# Fitting a minibinder to a DUF4304 protein

How can a small protein cover greasy side chains while also satisfying the polar groups between them? The DUF4304 domain-containing protein from Chloroflexota poses this problem at a site where aromatic and aliphatic residues lie beside a strand with backbone available for hydrogen bonding.

Target sequence, possibly one domain of the protein: MTSEVSPSWQLFIDQHPQCMKVLRQLSNLEWYQTGGWSSFIGPYHAGIYMQVAKGNWYNYGLDGIHFEFGLTQESLDAKTLSIDLHVCHKNLFDREKFNALTIDRLEEVANGWEAEGIRFSRTNLTDRMSLPVRFTKTGFGKQVSAALTQMSELAPIIDDGLNRL

Starting 85-residue minibinder: MRSRKEKIDLVTDIIAEELKENPPEFIDAEDVEKPARYIGKRAALLFMEMMEQGHTIDKFLELMKLLLDEESLKKVKEKLKEVMK

All structures and outcomes here are computed, with none measured in an experiment. Each mutant is made from, and compared with, the current lead, which is initially the starting design.

## The binder's loop and helices

What happens when D28L and L67Y are made together? The pair is predicted to destabilize the complex strongly. In the binder's loop, Asp28 hydrogen-bonds to target Tyr32 and pairs backbones with target Ser39, whereas leucine only rests against Tyr32. In helix 3, binder Leu67 lies against target Trp9 and Phe12, whereas tyrosine bonds to the backbone of target Ile41. The binder shifts, and either change could be responsible.

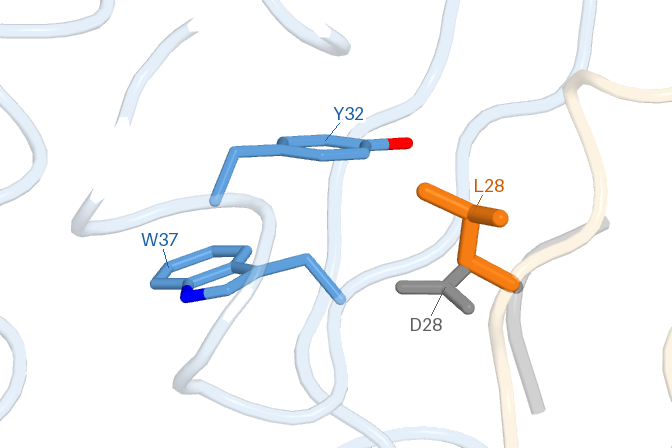
D28L near target Tyr32 and Trp37, with the old binder overlaid on the new pose, the old side chain gray, the new one orange and target residues blue. Dashes in these pictures mark polar contacts in a single prediction; the description keeps to bonds found in a majority of the models.

How does the loop change A29S fare? Predicted stability stays about the same, and the change is not kept. Binder Ala29 only grazes target Ser38 and Ser39. Serine does likewise and brushes target Tyr60, so its hydroxyl appears to add little.

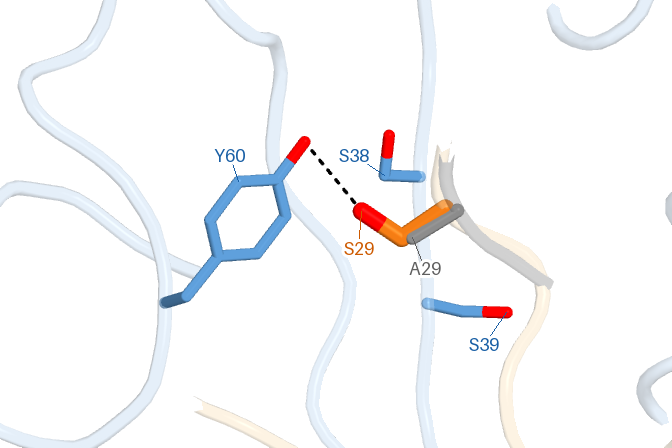
A29S beside target Ser38, Ser39 and Tyr60.

What does L46P do in helix 2? It is predicted to destabilize the complex. Binder Leu46 sits against target Trp9, which proline scarcely reaches, and contacts with target Phe12 and Val5 are lost elsewhere. Proline lacks a backbone NH and may also distort the helix.

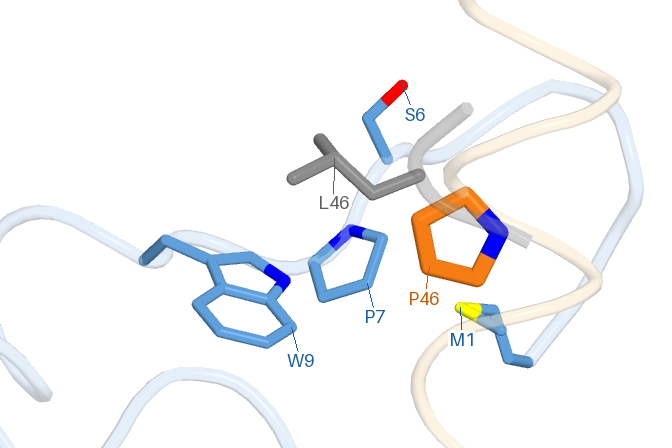
L46P with target Met1, Ser6, Pro7 and Trp9.

What follows from pairing E25S with A29Y in the loop? This mutant is predicted to stabilize the complex and becomes the current lead. Binder Ser25 gives up glutamate's salt bridge to target Arg24 and most of its contact with target Met20. Binder Tyr29 spreads over target Ser38, Ser39, Phe40 and Leu62, far beyond alanine's reach. That added coverage plausibly outweighs the losses, although neither change is tested alone.

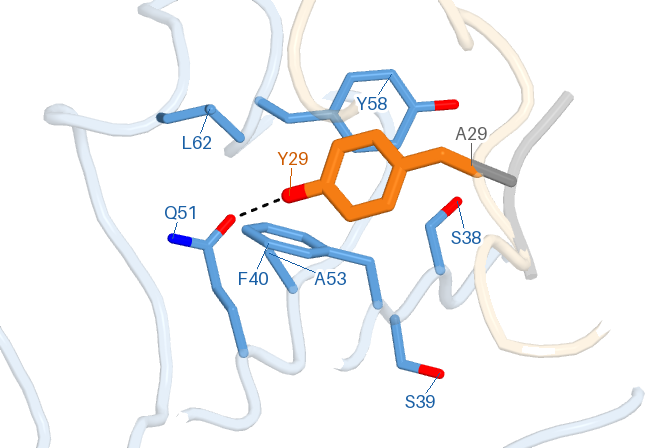
A29Y among target residues including Ser38, Ser39, Phe40 and Leu62.

How does the complex respond to A43E in helix 2 with L66R in helix 3? A large destabilization is predicted. Binder Ala43 lightly touches target Trp9, while glutamate finds no lasting partner. Binder Leu66 nestles against target Phe12, Ile13 and His16, while arginine meets target Asp63 in a different binding arrangement. Both changes bring charge to a largely nonpolar surface, where shedding water is probably costly.

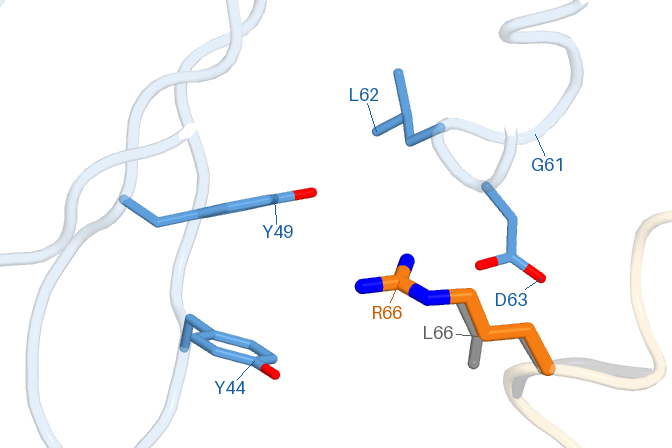
L66R, with the old binder overlaid on the new pose, near target residues including Tyr44, Tyr49 and Asp63.

## Along the target's strand

What is the effect of I27G with D28Q? Together they are predicted to destabilize the complex severely. Binder residue 27 makes only light contact before and after, but Gln28 loses aspartate's hydrogen bonds to target Tyr32 and Ser39. Binder Phe26 also slips off target His16 and Ile41. Glycine may loosen the loop, or glutamine may fit poorly.

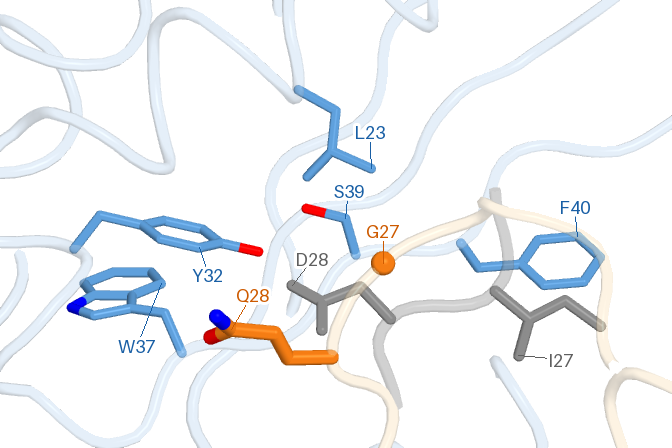
I27G and D28Q with target Leu23, Tyr32, Trp37, Ser39 and Phe40.

What comes of exchanging aromatic residues in F26W? The change is predicted to stabilize the complex, and it joins E25S and A29Y in the current lead. Binder Trp26 keeps phenylalanine's contacts with target His16, Met20 and Ile41, including the backbone pairing with Ile41. It also reaches target Phe12 and hydrogen-bonds to His16. The larger ring and its NH likely suit this mostly greasy patch with a polar partner.

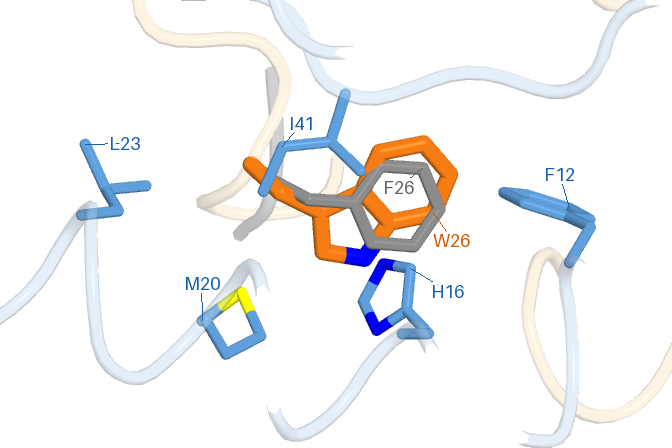
F26W amid target Phe12, His16, Met20, Leu23 and Ile41.

Where does W26F combined with Y29H lead? The prediction is a much less stable complex. Binder Phe26 keeps tryptophan's neighbors but loses the hydrogen bond to target His16. Binder His29 engages target Ser38 and Tyr60, giving up tyrosine's coverage of target Phe40 and Leu62 and its hydrogen bonds to target Asn59. Undoing F26W probably explains part of the drop, and the smaller ring at 29 may add to it.

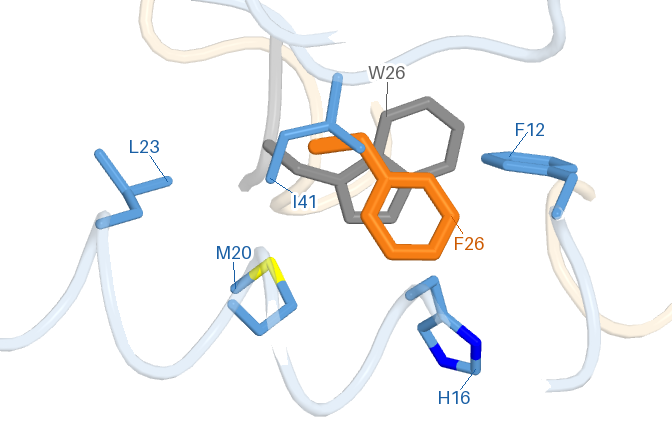
W26F amid target Phe12, His16, Met20, Leu23 and Ile41.

What about I27K alone? It is predicted to destabilize the complex sharply. In the current lead, binder Ile27 leans on target Phe40, but lysine makes no stable contact. Binder Trp26 also leaves target His16 and Met20 and meets Phe40, suggesting that isoleucine helps position its neighbor.

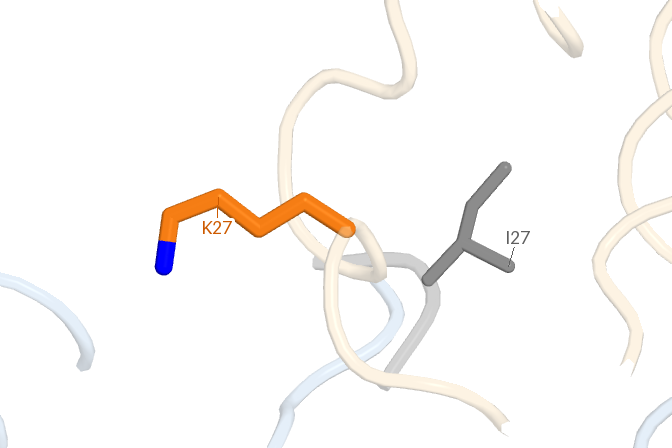
I27K, with the old binder overlaid on the new pose and no target residue near enough to draw.

How do Y29S and the helix 2 change M50R perform together? Substantial destabilization is expected. Binder Ser29 merely skims target Ser38 and Ser39, losing tyrosine's broad contact and its bonds to target Asn59. Binder Arg50 loses methionine's contact with target Val5. Both remove nonpolar contact, and new hydrogen bonds elsewhere apparently fail to compensate.

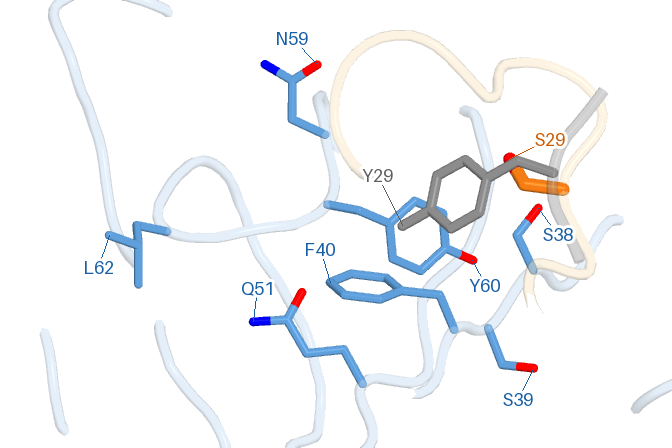
Y29S with target residues including Ser38, Ser39, Phe40, Asn59 and Leu62.

## Helix 2 and the adjoining loop

What does reversing a charge with K34D do? This is predicted to destabilize the complex greatly. Binder Lys34 lies along target Tyr60 and Gly61, while the shorter aspartate hardly reaches Tyr60. The binder's loop also loses hydrogen bonds to target Ile41 and Tyr32. Lysine has no modelled salt bridge to the target, so its length may matter as much as its charge.

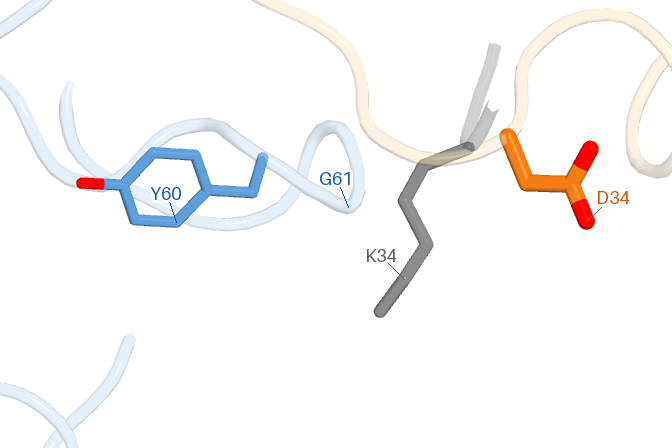
K34D beside target Tyr60 and Gly61.

What results from I27L with R42Y? The complex is predicted to be far less stable. Binder Leu27 still meets target Phe40. Binder Tyr42 retains arginine's contacts with target Pro43 and Tyr44 and adds target Trp9 and His45. The binder's loop loses hydrogen bonds to target Tyr32 and the Asn59 backbone but gains one to target Gln51. These mixed shifts do not clearly explain so large a drop.

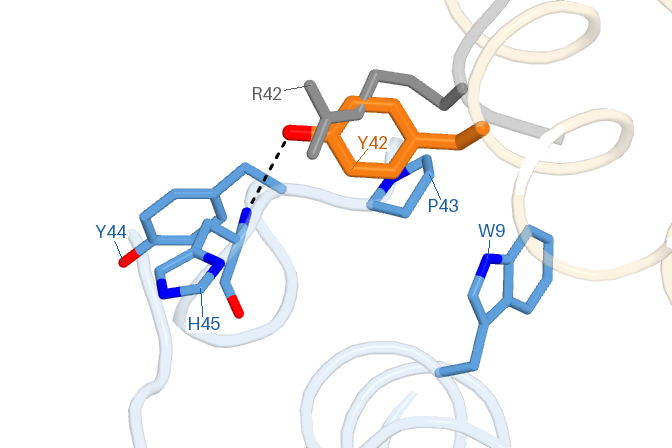
R42Y with target Trp9, Pro43, Tyr44 and His45.

How does Y29E compare with the current lead? It is predicted to destabilize the complex heavily. Glutamate holds none of binder Tyr29's contacts with target Ser38, Ser39, Phe40, Asn59 and Leu62, and binder Asp28 loses its hydrogen bonds too. This single change suggests that tyrosine helps seat the surrounding loop.

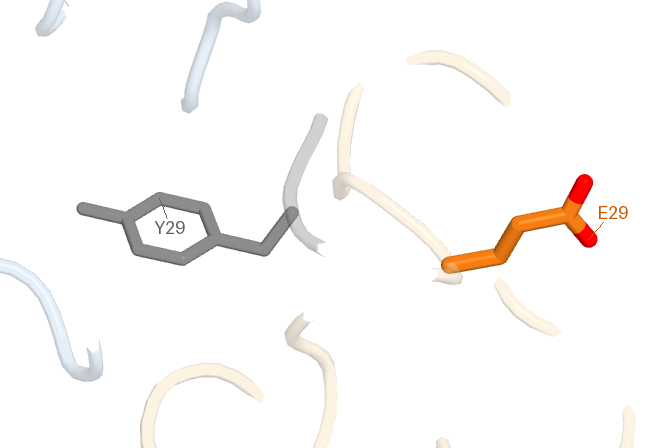
Y29E, with the old binder overlaid on the new pose and no target residue within drawing range.

What if I27M accompanies P35W? The predicted result is a major destabilization. Binder Met27 loses isoleucine's contact with target Phe40, while binder Trp35 touches that ring as proline does. Binder Trp26 loses its backbone pairing with target Ile41. Either the flexible methionine or the bulky new tryptophan could be displacing the loop.

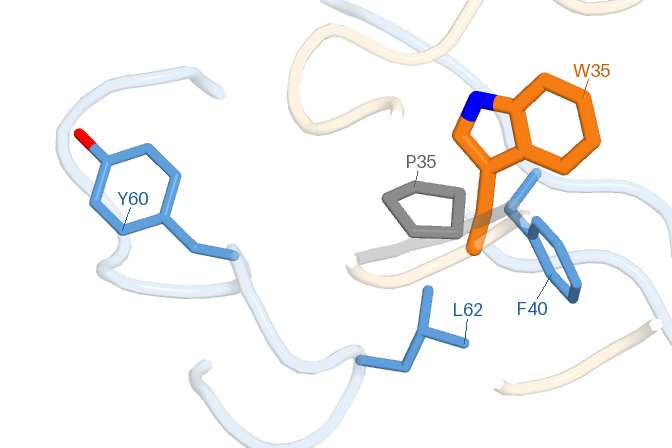
P35W near target Phe40, Tyr60 and Leu62.

How does D28T with A43L turn out? This mutant is predicted to destabilize the complex. Binder Thr28 preserves backbone pairing with target Ser39 but loses aspartate's bonds to target Tyr32 and Ser38. Binder Leu43 meets target Trp9 more fully than alanine does, while binder Trp26 loses its bond to target His16. The polar losses may outweigh the added nonpolar contact.

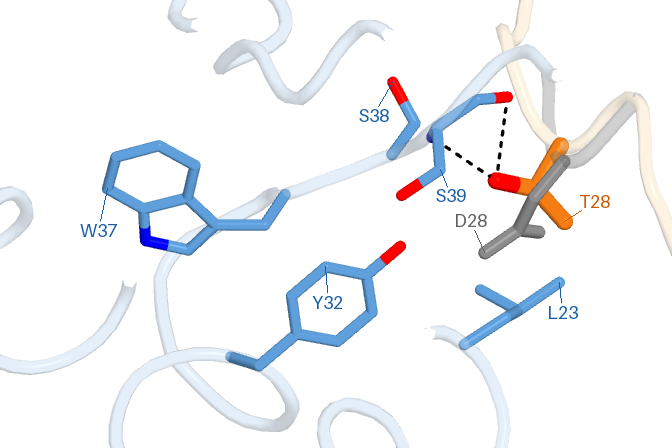
D28T with target Leu23, Tyr32, Trp37, Ser38 and Ser39.

## The whole interface

The best design carries E25S, F26W and A29Y, and is predicted to form a far more stable complex than the starting design, with a confidently modelled interface.

Final sequence: MRSRKEKIDLVTDIIAEELKENPPSWIDYEDVEKPARYIGKRAALLFMEMMEQGHTIDKFLELMKLLLDEESLKKVKEKLKEVMK

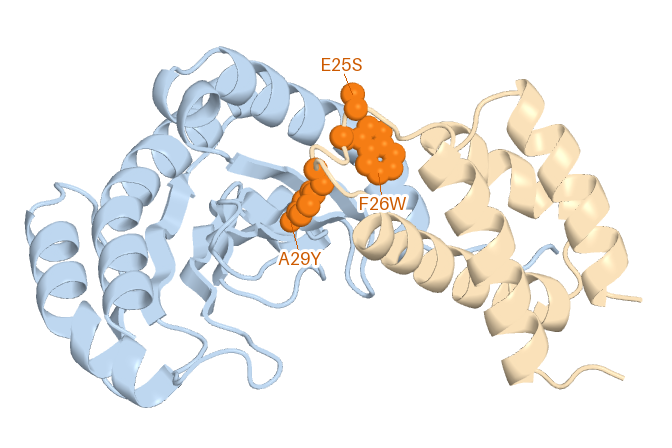
The final complex, with the target pale blue, the binder pale orange and side chains that differ from the start as orange spheres.

The predictions favor a binder loop that pairs its backbone with target Ser39 and Ile41. Within that loop, they favor tryptophan at 26 for the patch around target His16, isoleucine at 27 against target Phe40, and tyrosine at 29 reaching target Phe40, Asn59 and Leu62. Aspartate at 28, bonded to target Tyr32, also appears useful, though it is only ever replaced alongside another change.

On the binder's helices, they favor Lys34 beside target Tyr60 and Leu46 against target Trp9, with binder Leu66 and Leu67 covering the area around target Phe12. They disfavor lysine at binder position 27, glutamate at 29, aspartate at 34 and proline at 46. Paired changes also caution against placing charge opposite the target's nonpolar helix face, or gaining contact elsewhere at the expense of the loop's hydrogen bonds.